The target is a thioredoxin-related protein from Marinobacterium.

Target sequence: MRLLAALLLLFSAHLQATEKLPWFIGFEALKSNDTPPKVLVLLFSQPDCHYCDQVRTDFLLPLQHQQRPELAIRELKIPGSGDVLGPLNERLSADAFARRYAISFFPSVLMLSMQGDALAAPLIGISSPDFYGYYLDQAIEQALAATAQ

Starting binder sequence: QQYSQRQSDIFNKLLQYLFKNIFQKKKELTEEDYEDFYDFLEEEDIEEDVDFLLSEDFLEFFAKVLKQYFGDNGEKIYAFFKRAAERLRRAKQ

Predicted structure:
């Protein structure tokens, strides 16, 4: 009974552990790690957004599974996410945070430094699948290069 | 409003060009930079979408993006873009 129940719980957790990204809650949480990331890859999303789900599933979750320590992959859902802490620990609503970066279409993906500086142009909406991965890779490469300087 | 996949692809190509070729130079923008930018727009399939690129809604959104991500150069890039898009529209007619 306990072994079968444990197996069912693990199986159910895998099925219910839907392919989600960690929420973005602020820069301090990222900087507090023993080895802080250099680049935040931030998905701005909405509830009931098919293209947001596509970006998450097809591009960002595979990237997170690579476990690159220089990257943090996070999501901010608008509406839905709570307040976040900006780079100066200022409290912002998720909506105010998105407006600060001129994000008003979803999905959008932005590469930020730990100081909250944009390191590459945002990816706005979704390109065709053949091109979106290329644009994402280019943006990440640009962002990492900018942090090395 | 949501952009179509084609519109998003055009916008992402445009932003990637600007980041790679304009922002990284960190110089005063010149007429050579304008001509290179016009050539980029002409070579991409975006000339078929010039009416979208010159729409009031797109230009307003694009101006906000340019101000946020290109700072002081944002206004000059915006002027280059409008000038180039209008030139493409005239050439298409």
């Amino acid at each position: 009974m306990r072994l079968l129940a444990a197996l069912l719980l693990l199986f159910s957790a895998h099925l219910q552990a839907t392919e989600k990204l960690p929420w973005f809650i602020g820069f301090e949480a990222l900087k507090s790690n023993d080895t802080p990331p250099k680049v935040l890859v931030l998905l701005f999303s909405q509830p009931d957004c098919h293209y947001c789900d596509q970006v998450r599933t097809d591009f960002l979750l595979p990237l997170q599974h690579q476990q690159r320590p220089e990257l943090a992959i996070r999501e901010l859902k608008i509406p839905g996410s709570g307040d976040v802490l900006g780079p100066l620990n200022e409290r912002l609503s998720a909506d105010a945070f998105a407006r600060r970066y001129a994000i008003s279409f979803f999905p959008s993906v932005l590469m930020l430094s730990m100081q909250g500086d944009a390191l590459a142009a945002p990816l706005i909406g979704i390109s065709s699948p053949d091109f979106y991965g290329y644009y994402l890779d280019q943006a990440i490469e640009q962002a990492l290069a900018a942090t090395a300087q | 409003q949501q952009y179509s996949q084609r519109q998003s692809d055009i916008f992402n190509k445009l932003l990637q060009y600007l980041f790679k070729n304009i922002f990284q130079k960190k110089k005063e923008l010149t007429e050579e930079d304008y001509e290179d930018f016009y050539d980029f727009l002409e070579e991409e399939d975006i000339e078929e979408d010039v009416d979208f690129l010159l729409s009031e809604d797109f230009l307003e959104f694009f101006a906000k993006v340019l101000k946020q991500y290109f700072g002081d150069n944002g206004e000059k890039i915006y002027a280059f873009f409008k000038r180039a898009a209008e030139r493409l529209r005239r050439a298409k007619q």

Every structure and effect described here comes from computational prediction, and nothing was measured.

## Tyr69 to Trp

Tyr69 lies in the binder's fourth helix. The starting design has no reliable placement on the target, so its contacts are unknown. If you change Tyr69 to Trp, predicted binding goes down. The placement remains uncertain, leaving no structural explanation, and Tyr69 stays.

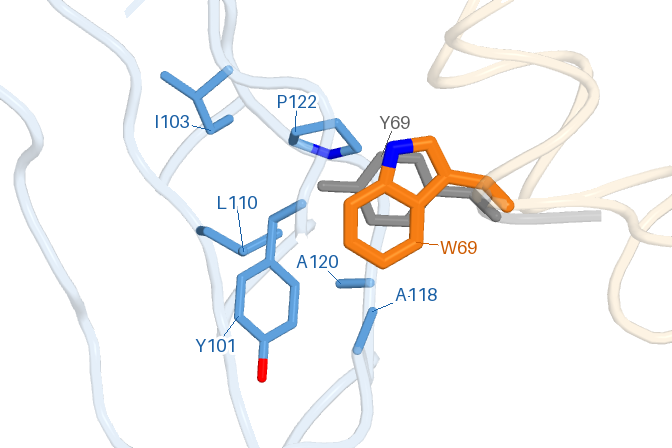
Tyr69 to Trp near target Tyr101, Ala118 and Pro122, with the old side chain gray, the new one orange and target residues blue. The close-ups each come from a single predicted structure, whose polar contacts are dashed; some don't hold up in repeat predictions, and the text doesn't count them.

## Phe19 to Leu

Phe19, in the binder's first helix, also has no dependable contacts. The modelled interaction suffers when it becomes Leu. This variant cannot be placed with confidence either, and Phe19 is kept.

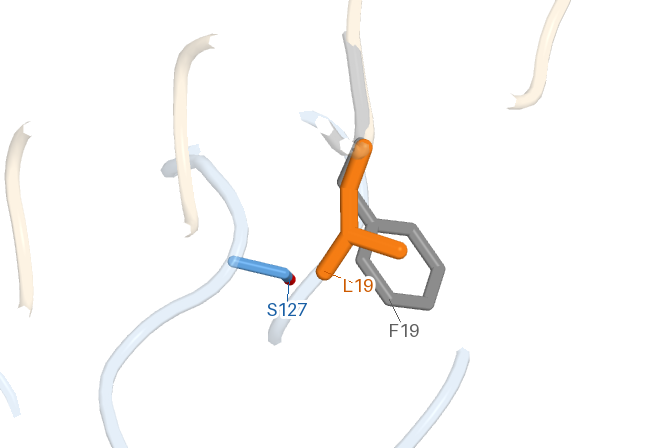
Phe19 to Leu near target Ser127, with the old binder superimposed on the new model.

## Asn12 to Met

This substitution replaces a polar first-helix residue, its partners unknown, with a flexible hydrophobic one. Met is computed to hurt binding. With the complex still ill defined, the cause is unclear, and Asn12 remains.

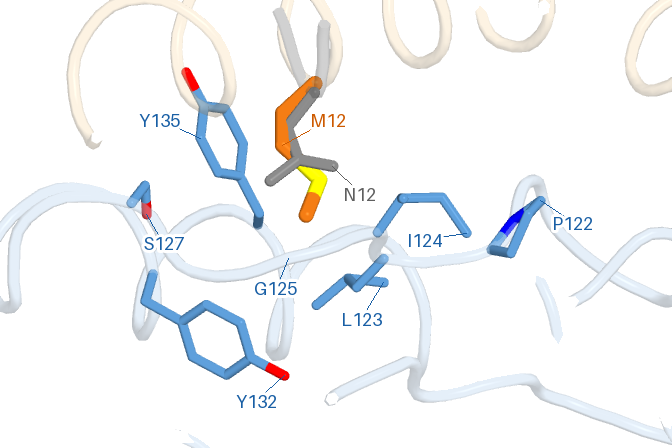
Asn12 to Met near target Ile124, Ser127 and Tyr135.

## Phe61 to Tyr

Tyr adds a hydroxyl to Phe61, a fourth-helix residue with no established contacts. There is reason to expect much stronger binding. The binder now docks convincingly, with Tyr61 resting against target Ala102, Ser104 and Phe105 and hydrogen bonding to the backbone of Ala102 and Ser104. The hydroxyl probably anchors the ring to this loop, and the variant becomes the best design so far.

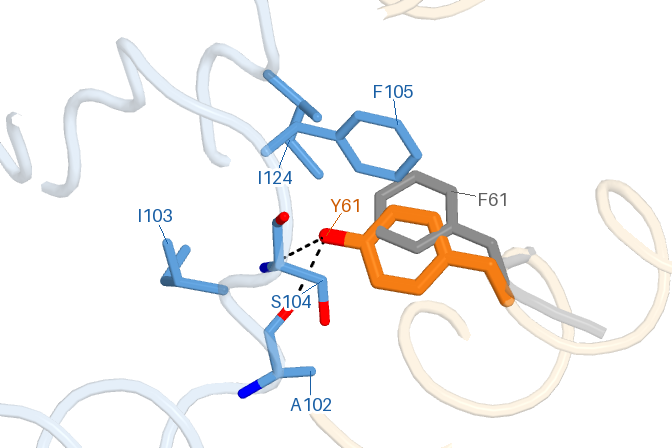
Phe61 to Tyr beside target Ala102, Ser104 and Phe105.

## Tyr61 to Val

Val removes both the ring and the hydroxyl that engage the target's Ala102–Phe105 loop. Predicted binding deteriorates versus the best design so far. Val61 touches only target Phe105, apparently lacking the reach and polarity to hold the loop. Tyr61 stays.

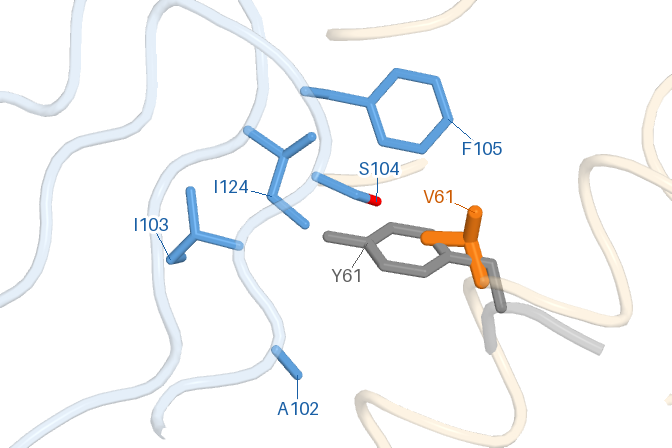
Tyr61 to Val beside target Ala102, Ser104 and Phe105.

## Ser8 to Gln

Ser8, in the binder's first helix, lies against target Gly125 and Ile126. The Gln variant performs worse in the prediction. Gln8 touches Gly125 and hydrogen bonds to the Ile126 backbone, but binder Asn12 loses its hydrogen bond to target Ser127, as does binder Gln16 to the target Tyr135 backbone. The longer polar side chain may unsettle the helix, so Ser8 is retained.

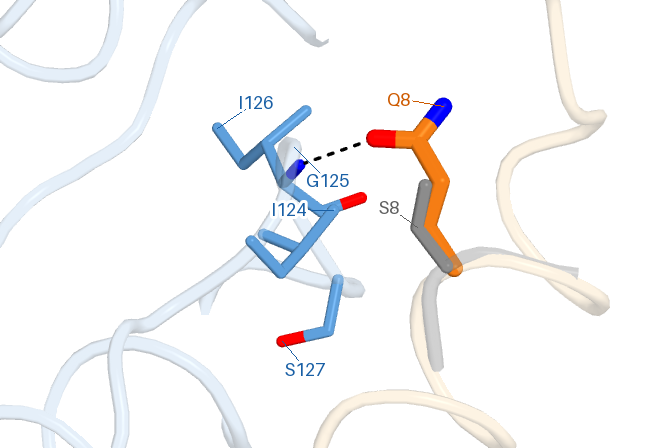
Ser8 to Gln beside target Gly125, Ile126 and Ser127.

## Gln68 to Thr

Gln68, in the binder's fourth helix, contacts target Tyr101 and Ala102. If you shorten it to Thr, predicted binding goes up. Thr68 has the same partners, so the contacts do not explain the gain, though a compact side chain may fit more easily. The substitution joins Tyr61 in the best design so far.

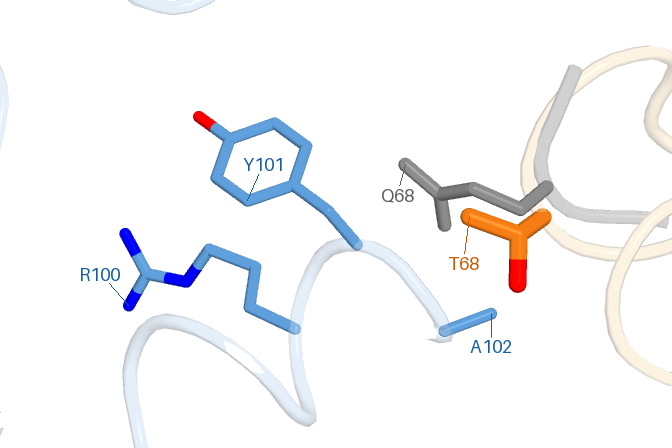
Gln68 to Thr beside target Tyr101 and Ala102.

## Phe23 to Tyr

Phe23, in the binder's first helix, makes no lasting contact with the target. The modelled interaction is essentially unaffected by Tyr. The added hydroxyl finds no steady target partner, and the substitution is not carried forward.

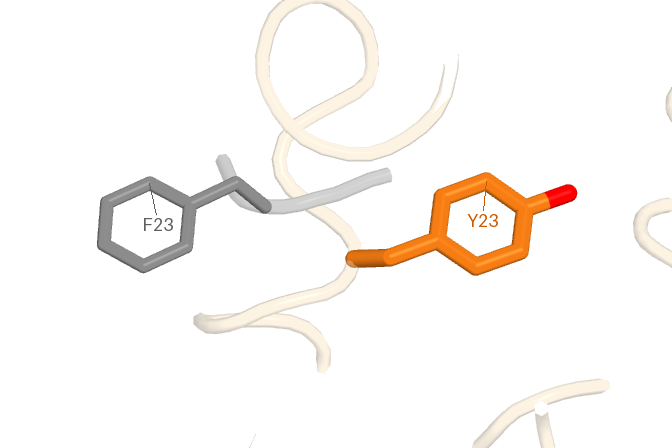
Phe23 to Tyr, with no target residue near enough to show.

## Tyr3 to Met

Tyr3, in the binder's N-terminal loop, leans on target Phe105 and Ile124. Met is computed to neither help nor hurt appreciably. It keeps both partners, suggesting that a ring is optional here. Elsewhere, binder Tyr61 gains contact with Ile124, while binder Asn12 loses its bond to target Ser127. Tyr3 stays.

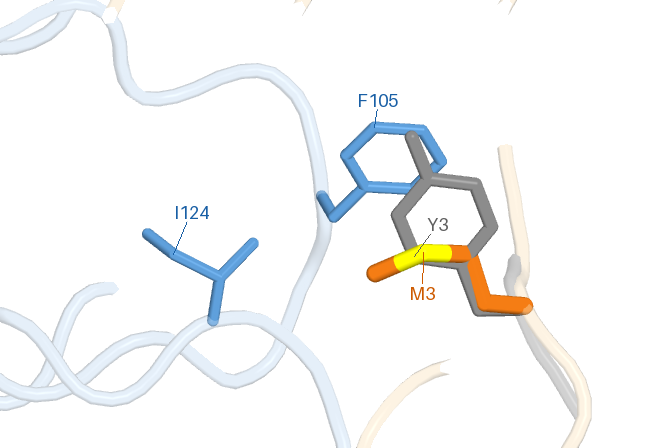
Tyr3 to Met beside target Phe105 and Ile124.

## Phe19 to Ala

In the best design so far, binder Phe19 covers target Ala120, Ala121 and Pro122. There is reason to expect that Ala makes binding weaker. Ala19 only grazes target Gln142. Binder Tyr69 and Phe70 now reach Ala121, and binder Gln1 forms a backbone hydrogen bond with target Phe106, but these evidently cannot replace the ring's hydrophobic cover. Phe19 is kept.

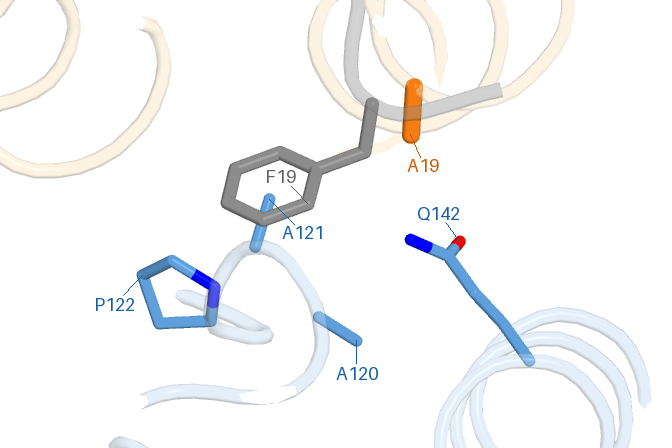
Phe19 to Ala near target Ala120, Ala121, Pro122 and Gln142.

## Leu15 to Met

Leu15, in the binder's first helix, rests on target Pro122. With Met, predicted binding deteriorates. Met15 touches target Ala121 instead, and binder Asn12 loses its bond to target Ser127. Leucine's shape probably fits the proline ring better, and Leu15 remains.

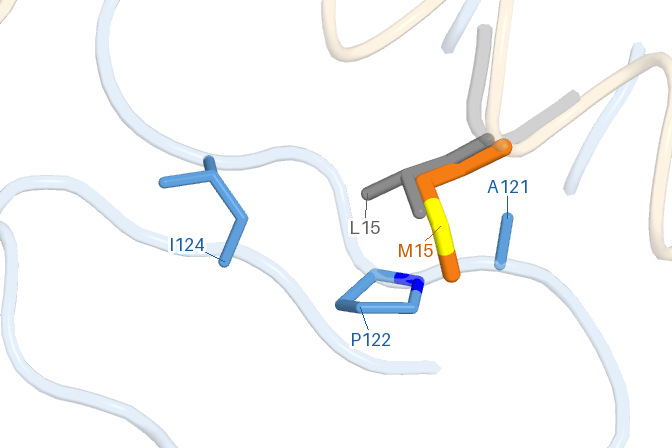
Leu15 to Met beside target Ala121 and Pro122.

## Asp51 to Glu

Asp51, in the binder's third helix, has no consistent target contact. The Glu variant is predicted to perform on par with the best design so far. It keeps the negative charge and still engages nothing steadily on the target, so Asp51 stays.

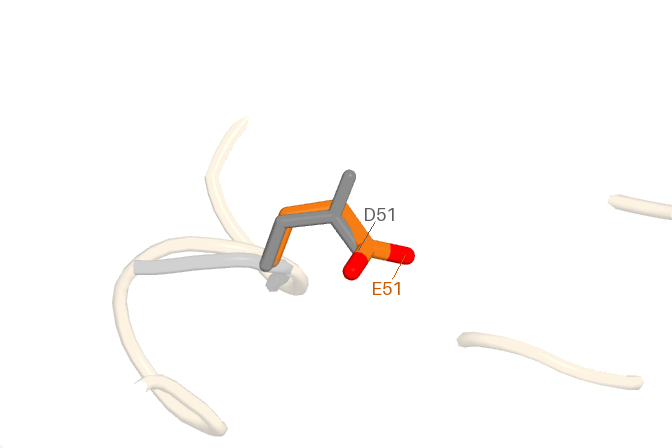
Asp51 to Glu, with no target residue within drawing range.

## Leu15 to Val

Val shortens the binder side chain that meets target Pro122. If you make this substitution, predicted binding goes down sharply. Like Met, Val15 trades Pro122 for target Ala121. Binder Tyr61 gains target Ile124, but binder Asn12 loses target Leu123, and binder Gln16 loses its bond to the target Tyr135 backbone. Valine's short reach and poor helix propensity may both contribute. Leu15 is retained.

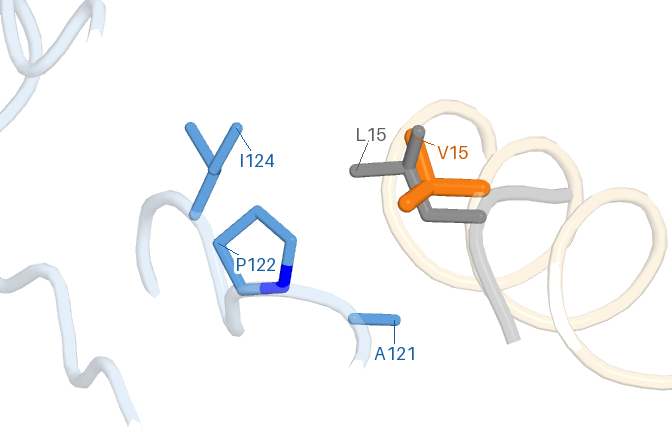
Leu15 to Val beside target Ala121, Pro122 and Ile124.

## Phe19 to Lys

Lys puts a positive charge in place of the binder ring covering target Ala120, Ala121 and Pro122. The modelled interaction suffers greatly. The binder docks differently, with Lys19 touching target Ser127 and hydrogen bonding to target Tyr135. The nonpolar patch probably cannot accommodate a charge and, given the Leu and Ala results, seems to prefer a broad ring. Phe19 stays.

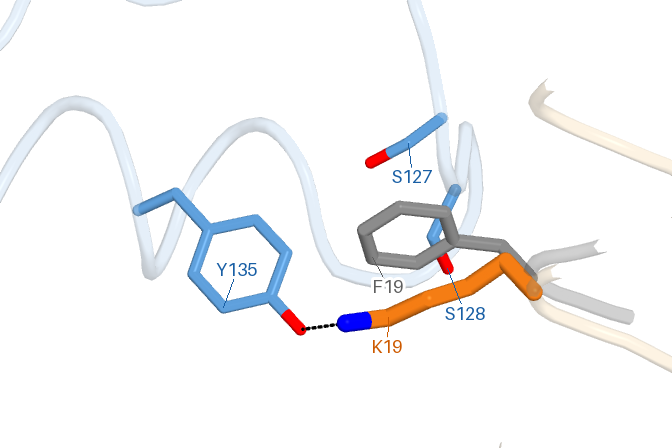
Phe19 to Lys near target Ser127, Ser128 and Tyr135, with the old binder superimposed on the new model.

## Ser8 to Phe

In the best design so far, binder Ser8 touches target Gly125 and Ile126 and hydrogen bonds to the Ile126 backbone. Phe is computed to help binding. Phe8 spreads across target Phe105, Ile124, Gly125 and Ile126. This hydrophobic packing appears to outweigh the loss of the serine's hydrogen bond and the one from binder Asn12 to target Ser127. Phe8 is carried forward with Tyr61 and Thr68.

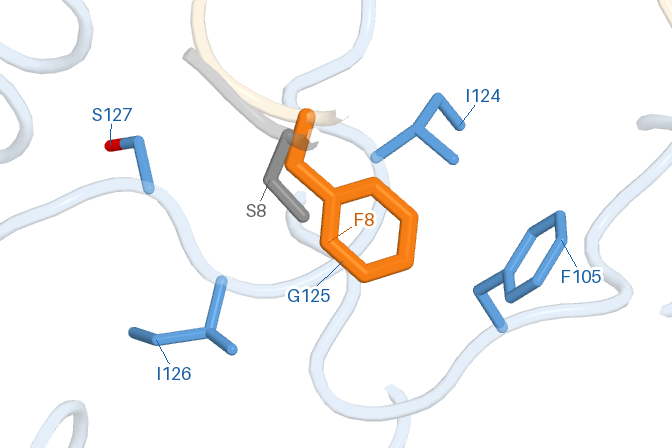
Ser8 to Phe beside target Phe105, Ile124, Gly125 and Ile126.

## Lys64 to Glu

Lys64, in the binder's fourth helix, contacts target Ala102. There is reason to expect that Glu leaves binding about the same. Glu64 keeps the contact, which probably depends on the side chain's hydrocarbon stem more than its charge. Lys64 remains.

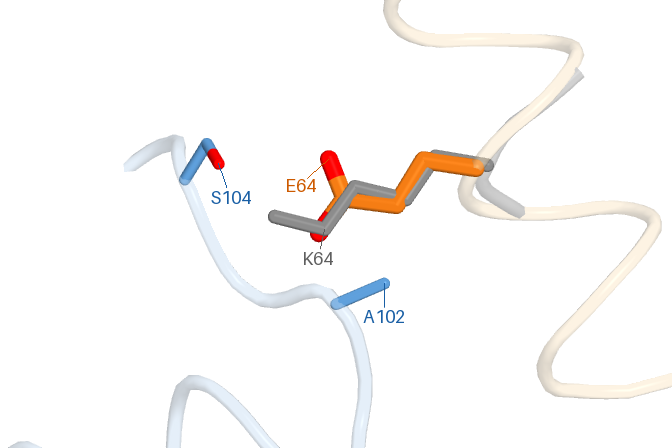
Lys64 to Glu near target Ala102 and Ser104.

## Gln24 to Lys

Gln24, in the loop after the binder's first helix, just brushes target Gln142. With Lys, predicted binding holds steady. Lys24 has no persistent target contact, suggesting that the original one contributes little. Gln24 is kept.

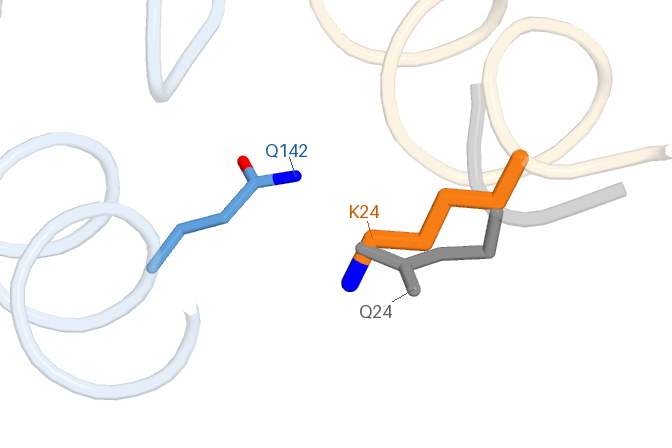
Gln24 to Lys near target Gln142.

## Phe8 to Leu

Binder Phe8 spans target Phe105, Ile124, Gly125 and Ile126. The Leu variant is predicted to perform worse than the best design so far. Leu8 keeps only Ile124 and Gly125, and binder Asp9 and Gln16 lose their hydrogen bonds with target Tyr135. A smaller hydrophobic side chain seems unable to cover this surface as the ring does, so Phe8 stays.

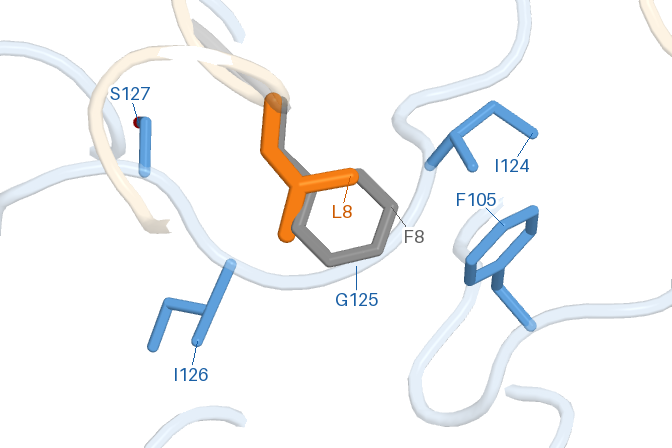
Phe8 to Leu beside target Phe105, Ile124, Gly125 and Ile126.

## What this target wants from a binder

The best design overall combines Phe61 to Tyr, Gln68 to Thr and Ser8 to Phe. It has a confidently modelled interface and is predicted to bind far better than the starting design.

Final binder sequence: QQYSQRQFDIFNKLLQYLFKNIFQKKKELTEEDYEDFYDFLEEEDIEEDVDFLLSEDFLEYFAKVLKTYFGDNGEKIYAFFKRAAERLRRAKQ

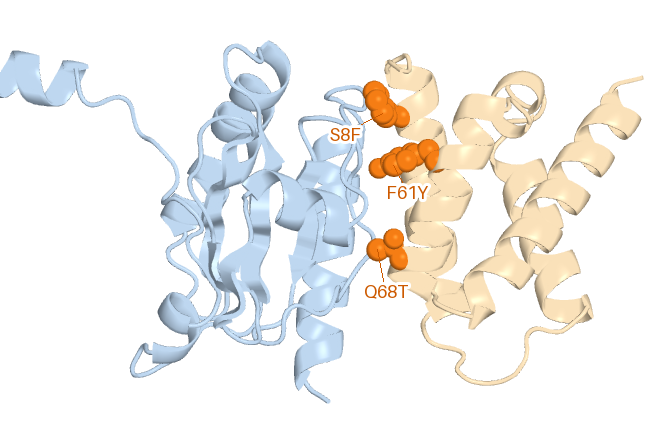
The whole final complex, with the target pale blue, the binder pale orange and the side chains that differ from the start as orange spheres.

The predictions favor a binder that grips two target loops, mainly through its first and fourth helices. The target's Ala102–Phe105 loop calls for tyrosine at binder position 61, offering a ring for packing and a hydroxyl for the backbone. Nearby, Thr68 is preferred to Gln against target Tyr101 and Ala102. Tyr69, hydrogen bonded to the target Tyr101 backbone, is preferred to Trp, though that comparison lacked a reliable structure.

Along the target's Ala120–Ile126 stretch, the predictions favor well-fitted hydrophobic side chains: Phe8 over Ile124 to Ile126 and neighboring Phe105, Leu15 rather than Met or Val near Pro122, and Phe19 over Ala120 to Pro122. Polar contacts complete the modelled interface, with binder Asn12 bonding to the target Ile124 backbone and binder Asp9 and Gln16 to target Tyr135.

The models argue against shrinking the side chains at binder positions 8, 15, 19 and 61, and especially against lysine at 19. Not every hydrogen bond needs preserving, since the one from binder Asn12 to target Ser127 disappears even as predicted binding improves. The substitutions tried at binder positions 3, 23, 24, 51 and 64 make little computed difference.